# Editing a minibinder against a Hydrogenophaga iron-sulfur protein

Our target is a 2Fe-2S iron-sulfur cluster binding domain-containing protein from Hydrogenophaga.

Target sequence: MTIEPDESVPNGLPSPADQPRALSIRLHPSGRTVGVRPDQTIWAALDAAGVMWPVSCRNGSCRTCIGRLLAGEVRYTVPWPGLLPEEKAGGHVLPCVACPVTSVVLAPAEA

Starting binder: SELARELREQLEFLKRMPFEELRRNLEHFIRMARLYLAELRREAREARSPRERREMERVADEFEREFRALVEEVRRRAQ

Backbone model:
């Protein structure tokens, strides 16, 4: 029951906080789900949840963190992220410098 | 080629970037320029026609010349 609106407040209202909805990262193929905020990089959220994801430079230039974005959209925190046009068209992502625009599904890079 | 088109667009974007932002990110842009140039020249070696190859090489050479001039100007202005 992950999406049922349950009033945690006695007044029968939805959550009393007007907090924005948290976005999620779903890891493929494991199916594990990790919460993420729009102002948080995907890598930072994975690290905070104890998920091991490759990283080195953390500035988008070395491409060590490269993965596949199977669903969802991201924005980058750096100008000119280290992805070639064909990699971007193929759904590749740099989680170390990508913040989610929507909930996303993330997989390791293909070999 | 898509890579050649994007490389030209990135050069124009860098030319319009505020000086302090360009200076602050210069090492990153040098690394990205090297990545894109290496890939464009690799695509040129695999081009289906000699005409297409020469066009890709021309774009790469033009970008390298202009980007190098930009880097030198940034370094000169920074001291």
């Amino acid at each position: 029951m992950t999406i049922e609106p349950d009033e945690s407040v006695p007044n029968g209202l939805p959550s009393p906080a007007d907090q924005p909805r948290a976005l999620s990262i779903r890891l493929h193929p494991s199916g594990r789900t990790v919460g993420v905020r729009p102002d948080q990089t995907i890598w930072a959220a994975l690290d905070a949840a104890g998920v091991m994801w490759p990283v080195s430079c953390r500035n988008g230039s070395c491409r060590t963190c490269i993965g596949r974005l199977l669903a969802g959209e991201v924005r980058y925190t750096v100008p000119w992220p280290g992805l070639l046009p064909e990699e971007k068209a193929g759904g590749h992502v740099l989680p170390c410098v990508a913040c989610p625009v929507t909930s996303v599904v993330l997989a390791p890079a293909e070999a | 080629s898509e890579l050649a088109r994007e490389l030209r667009e990135q050069l124009e974007f860098l030319k319009r970037m505020p000086f302090e932002e360009l200076r602050r990110n210069l090492e990153h842009f040098i690394r990205m320029a090297r990545l894109y140039l290496a890939e464009l020249r690799r695509e040129a070696r695999e081009a289906r026609s000699p005409r297409e190859r020469r066009e890709m090489e021309r774009v790469a050479d033009e970008f390298e010349r202009e980007f190098r001039a930009l880097v030198e100007e940034v370094r000169r202005r920074a001291q």

No experiment stands behind what follows; structures and outcomes alike are predictions.

## Round 1: Arg31 to Phe, Met32 to Tyr

We begin on the binder's second helix. Arg31 touches target Ser61, and Met32 lies against target Ser61, Trp80 and Gly82. The prediction classes this pair as affinity-reducing. The variant cannot be placed reliably on the target. Two rings may crowd this spot, but we can't separate their effects.

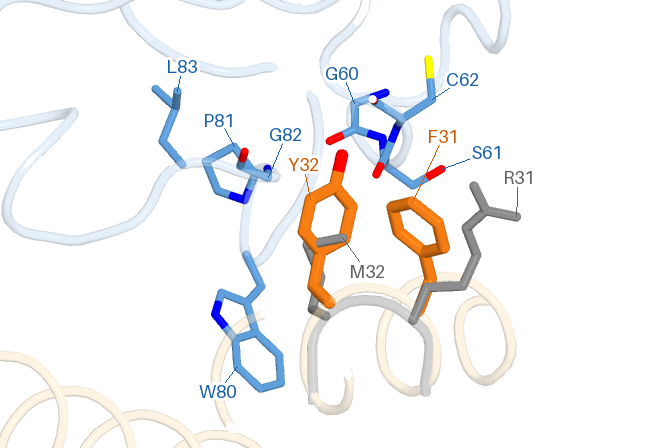
Arg31 to Phe and Met32 to Tyr, overlaid on the earlier pose near target Ser61, Trp80 and Gly82, with old side chains gray, new ones orange and target residues blue. The close-ups each come from a single predicted structure, whose polar contacts are dashed; the discussion ignores those that don't recur across predictions.

## Round 2: Tyr36 to Asp

Binder Tyr36, on the same helix, contacts target Trp80, Leu84 and Pro85 and hydrogen-bonds to the backbone of Leu83. As modelled, Asp appears to compromise binding. No dependable pose emerges. A short, charged side chain probably cannot replace a ring among these nonpolar neighbors.

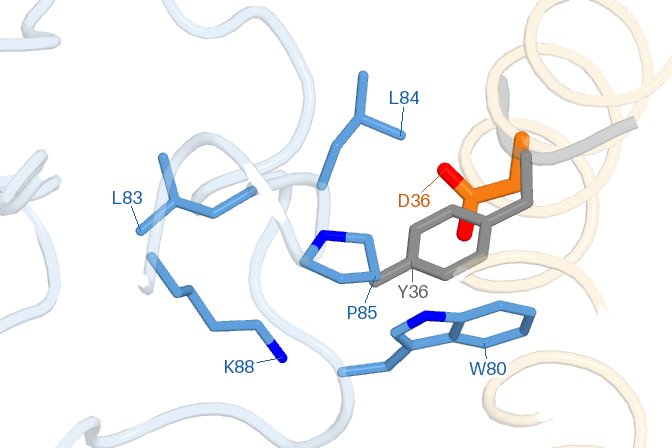
Tyr36 to Asp, overlaid on the earlier pose beside target Trp80, Leu83, Leu84 and Pro85.

## Round 3: Met32 to Val, Leu35 to His

Binder Met32 sits by target Ser61, Trp80 and Gly82, and binder Leu35 rests on target Leu84. If I had to sum up the prediction in a word, it'd be worse. The pose is uncertain. Polar His may be a poor partner for Leu84, though this round doesn't isolate it.

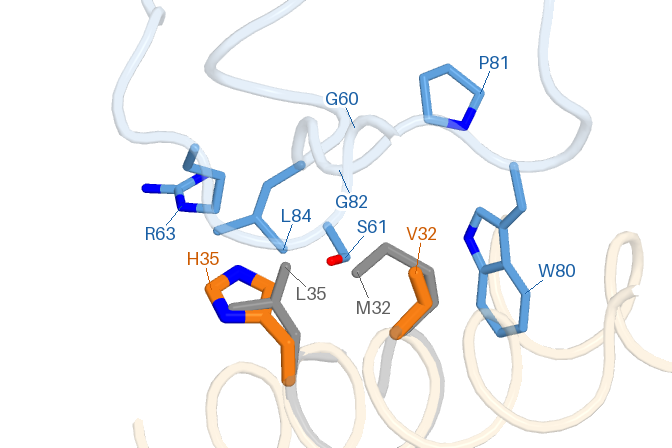
Met32 to Val and Leu35 to His, overlaid on the earlier pose near target Trp80, Gly82 and Leu84.

## Round 4: Glu43 to Asp, Phe63 to Tyr

Binder Glu43 lies near the like-charged target Glu86, while Phe63 reaches target Trp80 from the third helix. This variant is predicted to bind worse, and its placement is unclear. Asp keeps the negative charge, and Tyr may bring a hydroxyl into nonpolar packing; either edit could be responsible.

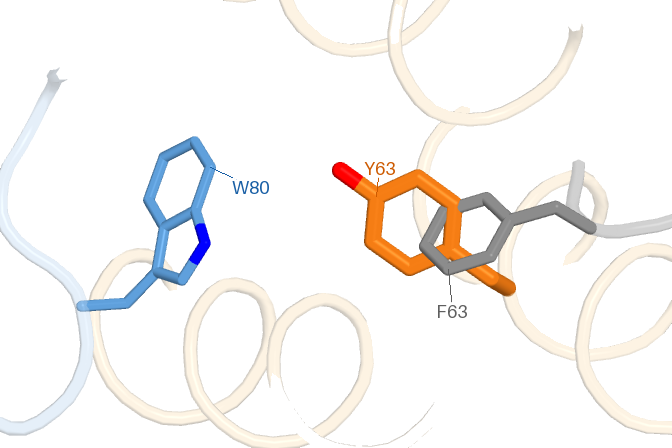
Phe63 to Tyr beside target Trp80.

## Round 5: Glu6 to Leu, Met32 to Phe

On the binder's first helix, Glu6 touches target Pro85 and forms a salt bridge with target Lys88. Met32 is our contact to Ser61, Trp80 and Gly82. The computed verdict is reduced affinity, with no trustworthy pose. Leu cannot make a salt bridge, and Phe may be too bulky, so we have two suspects.

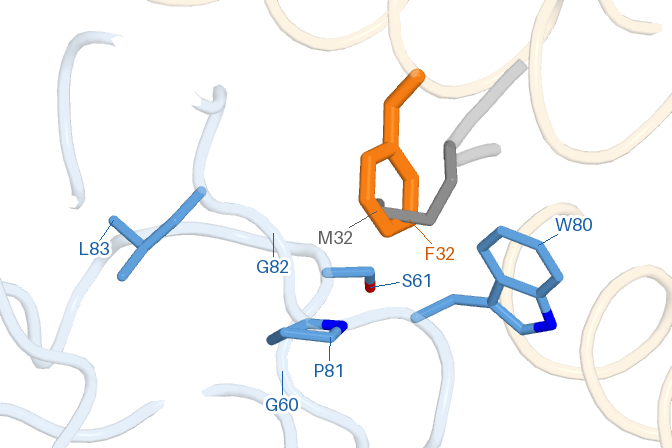
Met32 to Phe near target Ser61, Trp80 and Gly82.

## Round 6: Gln10 to Ile, Tyr36 to Pro

Both binder residues touch target Trp80, and Tyr36 also holds the stretch from Leu83 to Pro85. In the model, the pair appears to weaken binding, and the pose is unresolved. Proline removes the ring and tends to disrupt helices, a plausible cause, though Ile may contribute.

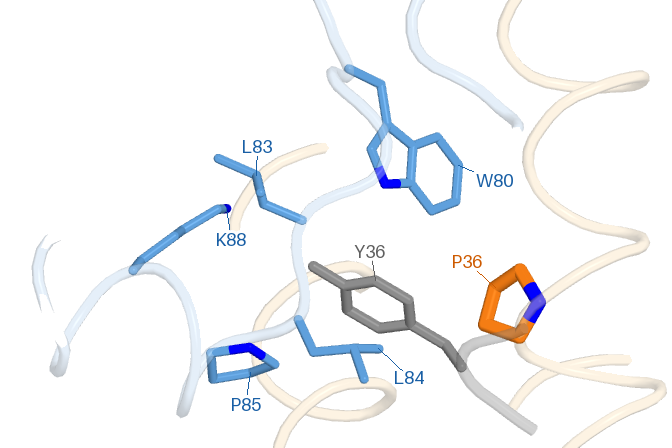
Tyr36 to Pro beside target Trp80, Leu83, Leu84 and Pro85.

## Round 7: Tyr36 to Arg

Now only binder Tyr36 changes, with its ring against target Trp80 and its hydrogen bond to Leu83. In a word, the prediction is worse. We get no reliable placement. Arg is long and can donate hydrogen bonds, so I infer that this site also wants an uncharged ring.

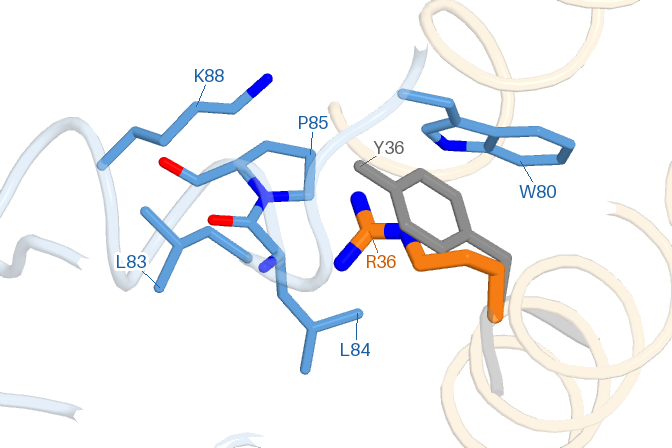
Tyr36 to Arg, overlaid on the earlier pose beside target Trp80, Leu83, Leu84 and Pro85.

## Round 8: Phe29 to Leu

Binder Phe29, on the second helix, covers target Pro79 and Trp80. The Leu variant is expected to bind about the same. Leu keeps Trp80 but loses Pro79, which binder Asn25 picks up; binder His28 and Leu35 gain target Val78 and Arg63, respectively. Those additions may offset the smaller side chain. The starting binder remains the best design so far.

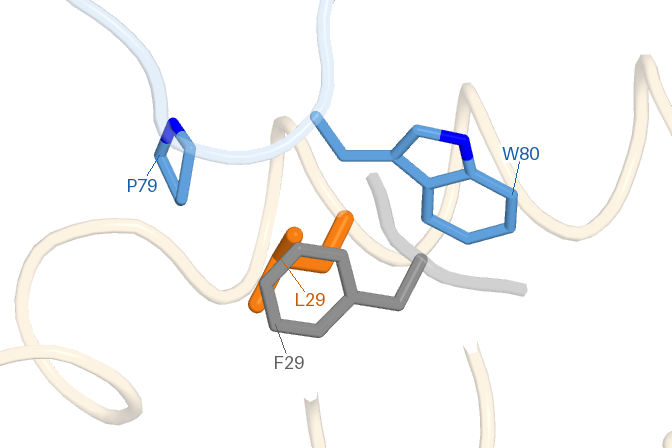
Phe29 to Leu beside target Pro79 and Trp80.

## Round 9: Leu14 to Trp

Binder Leu14 meets target Trp80 from the first helix. The predicted class here is affinity-reducing, and the binder has no clear pose. Presumably the space beside Trp80 fits a leucine but not another large ring system.

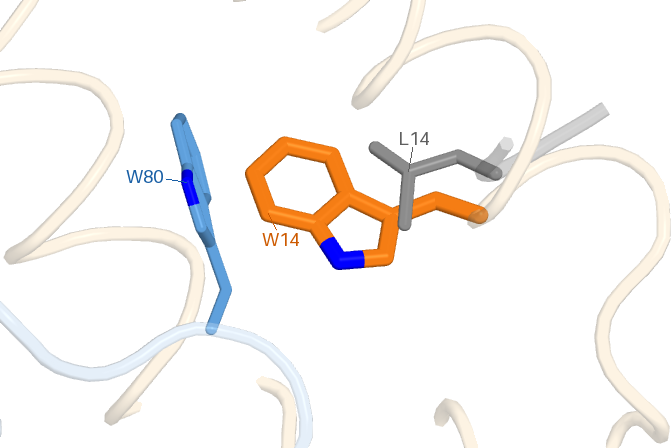
Leu14 to Trp beside target Trp80.

## Round 10: His28 to Thr, Tyr36 to Gln

Binder His28 touches target Ser61 and hydrogen-bonds to the backbone of Trp80; Tyr36 bonds to the backbone of Leu83. By the calculation, these edits appear to compromise binding. The pose is again doubtful. Losing the tyrosine would fit the earlier rounds, but Thr's share is unknown.

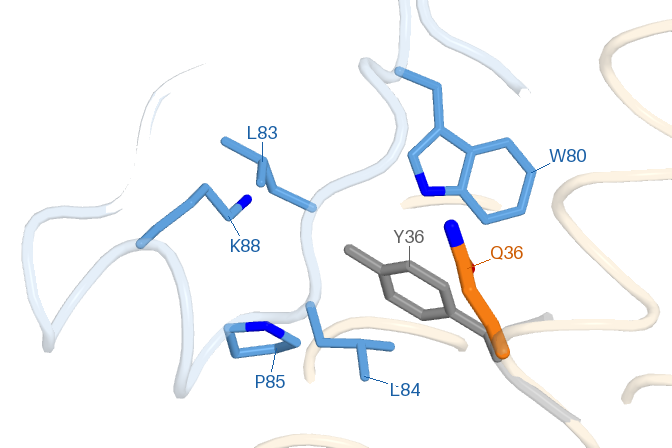
Tyr36 to Gln, overlaid on the earlier pose beside target Trp80, Leu83, Leu84 and Pro85.

## Round 11: Phe13 to Met, Ala33 to Lys

Binder Phe13, on the first helix, has no steady target contact, and Ala33, on the second, only grazes target Trp80. My one word for this prediction is better. Met13 now reaches target Pro79, Lys33 still just brushes Trp80, and binder Leu35 gains target Arg63. Flexible Met may settle against the proline more easily, although neither edit is tested alone. We carry both forward in the best design so far.

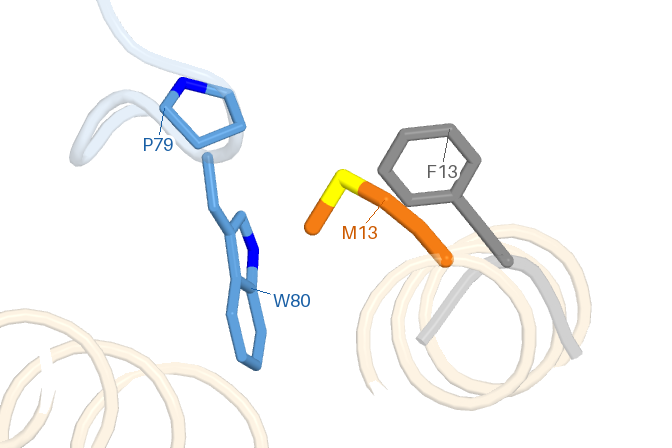
Phe13 to Met near target Pro79 and Trp80.

## Round 12: Glu21 to Asp, Arg31 to Lys

On the binder's second helix, Glu21 skims target Pro79 and Arg31 touches target Ser61. This variant is predicted to bind far worse than the best design so far, with no credible pose. Both edits preserve charge, and the old contacts don't explain so large a drop.

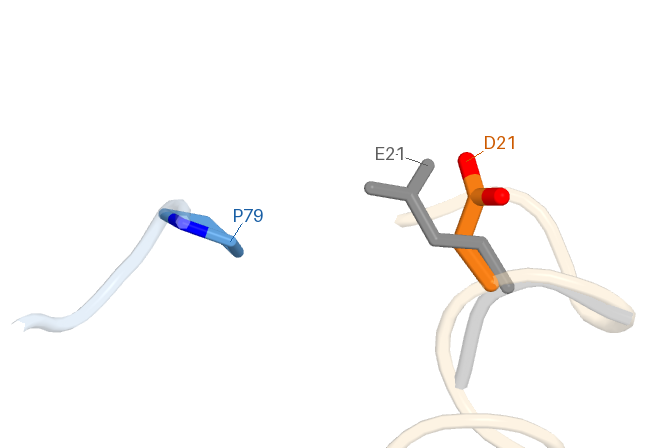
Glu21 to Asp, overlaid on the earlier pose near target Pro79.

## Round 13: Met32 to Val

This time binder Met32, against target Ser61, Trp80 and Gly82, changes alone. The computed classification is roughly affinity-neutral. Val keeps Trp80 and Gly82 and trades Ser61 for Pro81, while binder Lys33 settles onto Trp80. Gains and losses may cancel, and Met stays in the best design so far.

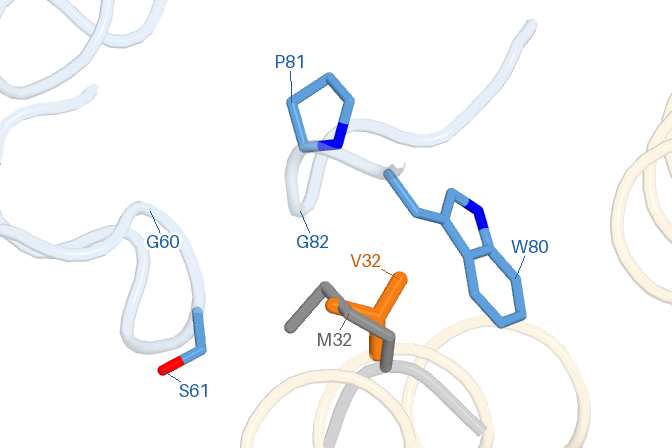
Met32 to Val near target Ser61, Trp80, Pro81 and Gly82.

## Round 14: Gln10 to Asn, His28 to Ala

Binder Gln10 rests on target Trp80. His28 now contacts target Gly60 and Ser61 and hydrogen-bonds to the Trp80 backbone. As modelled, the pair appears to boost binding. Asn10 keeps Trp80, while Ala28 gives up the hydrogen bond and only lightly meets Asn59 and Ser61. The contacts don't explain the gain; perhaps smaller side chains ease the fit. Both edits join the best design so far.

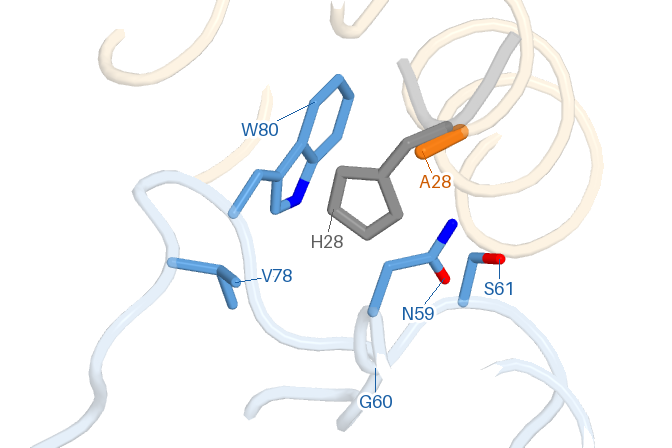
His28 to Ala near target Asn59, Gly60, Ser61 and Trp80.

## Round 15: Glu6 to Phe

Binder Glu6 still lies against target Pro85 and pairs with Lys88. To sum up the prediction briefly: far worse. No convincing pose remains. Phe, like Leu earlier, cannot pair with lysine, which suggests that the salt bridge matters.

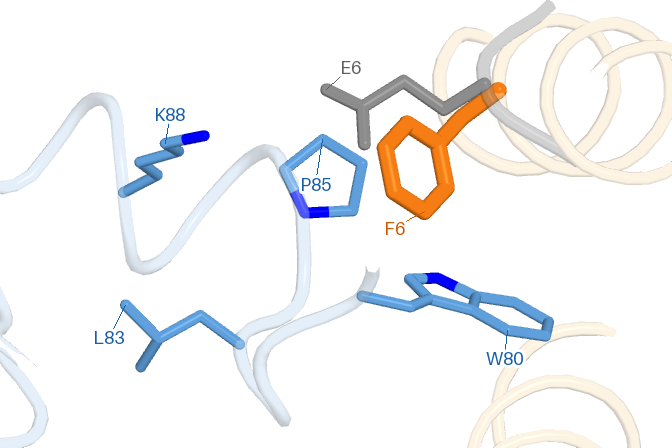
Glu6 to Phe beside target Pro85 and Lys88.

## Round 16: Leu3 to Ile, Tyr36 to Pro

Binder Leu3, early in the first helix, touches target Pro85, as does Tyr36 alongside its contacts from Trp80 to Leu84. This variant is expected to bind far worse, and cannot be positioned with confidence. I suspect the proline, since every variant lacking Tyr36 falls behind, but Ile isn't cleared.

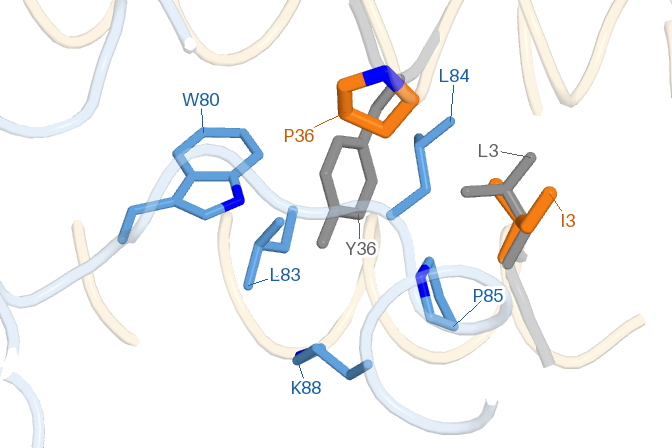
Leu3 to Ile and Tyr36 to Pro, overlaid on the earlier pose near target Trp80, Leu84 and Pro85.

## Round 17: Met32 to Val

Binder Met32 still touches target Ser61, Trp80 and Gly82, now with Asn10 and Ala28 in place. The prediction classes this edit as affinity-enhancing. Val keeps those contacts and adds Pro81; binder Lys33 closes onto Trp80, and Tyr36 now also leans on Leu83. Unlike in round 13, Ser61 is retained, so perhaps the smaller residues at 10 and 28 let Val sit more snugly. We keep it.

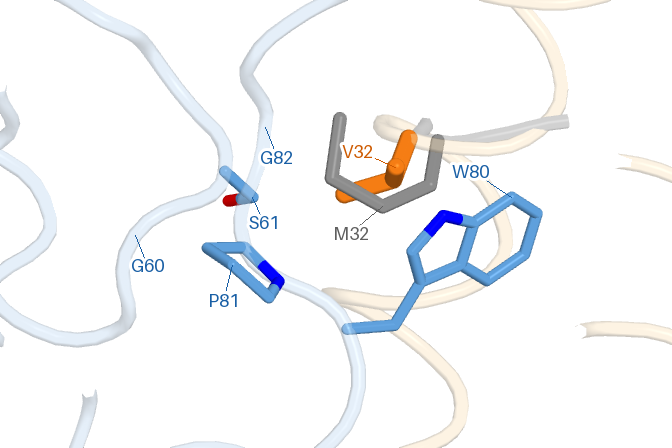
Met32 to Val near target Ser61, Trp80, Pro81 and Gly82.

## What this target wants

That last variant is the overall best, predicted to bind far better than the start and with a confidently modelled interface. It carries Gln10 to Asn, Phe13 to Met, His28 to Ala, Met32 to Val and Ala33 to Lys.

Final binder: SELARELRENLEMLKRMPFEELRRNLEAFIRVKRLYLAELRREAREARSPRERREMERVADEFEREFRALVEEVRRRAQ

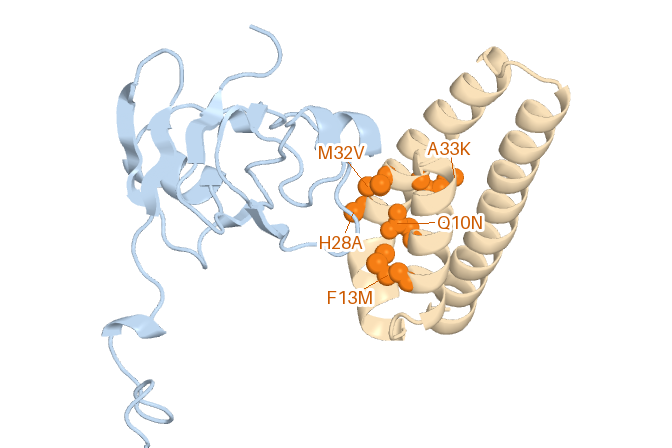
The whole final complex, with the target pale blue, the binder pale orange and the side chains that differ from the start as orange spheres.

The predictions favor surrounding target Trp80 with mostly nonpolar side chains from all three binder helices: Leu7, Leu14, Phe29, Val32, Tyr36 and Phe63. Leu does about as well as Phe at 29, and Met13 and Met17 cover the neighboring target Pro79. Beyond that loop, the models favor keeping Tyr36 for its ring and its hydrogen bond to target Leu83, and acidic Glu6 opposite target Lys88. Binder Leu35 lies against target Leu84, and Leu3 against Pro85.

The predictions also favor compact side chains at binder positions 10, 28 and 32, taken together, since Val32 helps only once Asn10 and Ala28 are present. They argue against replacing Tyr36, making position 6 nonpolar or putting Trp at 14. More tentatively, because these come only in pairs, they disfavor rings at 32 and replacing Arg31.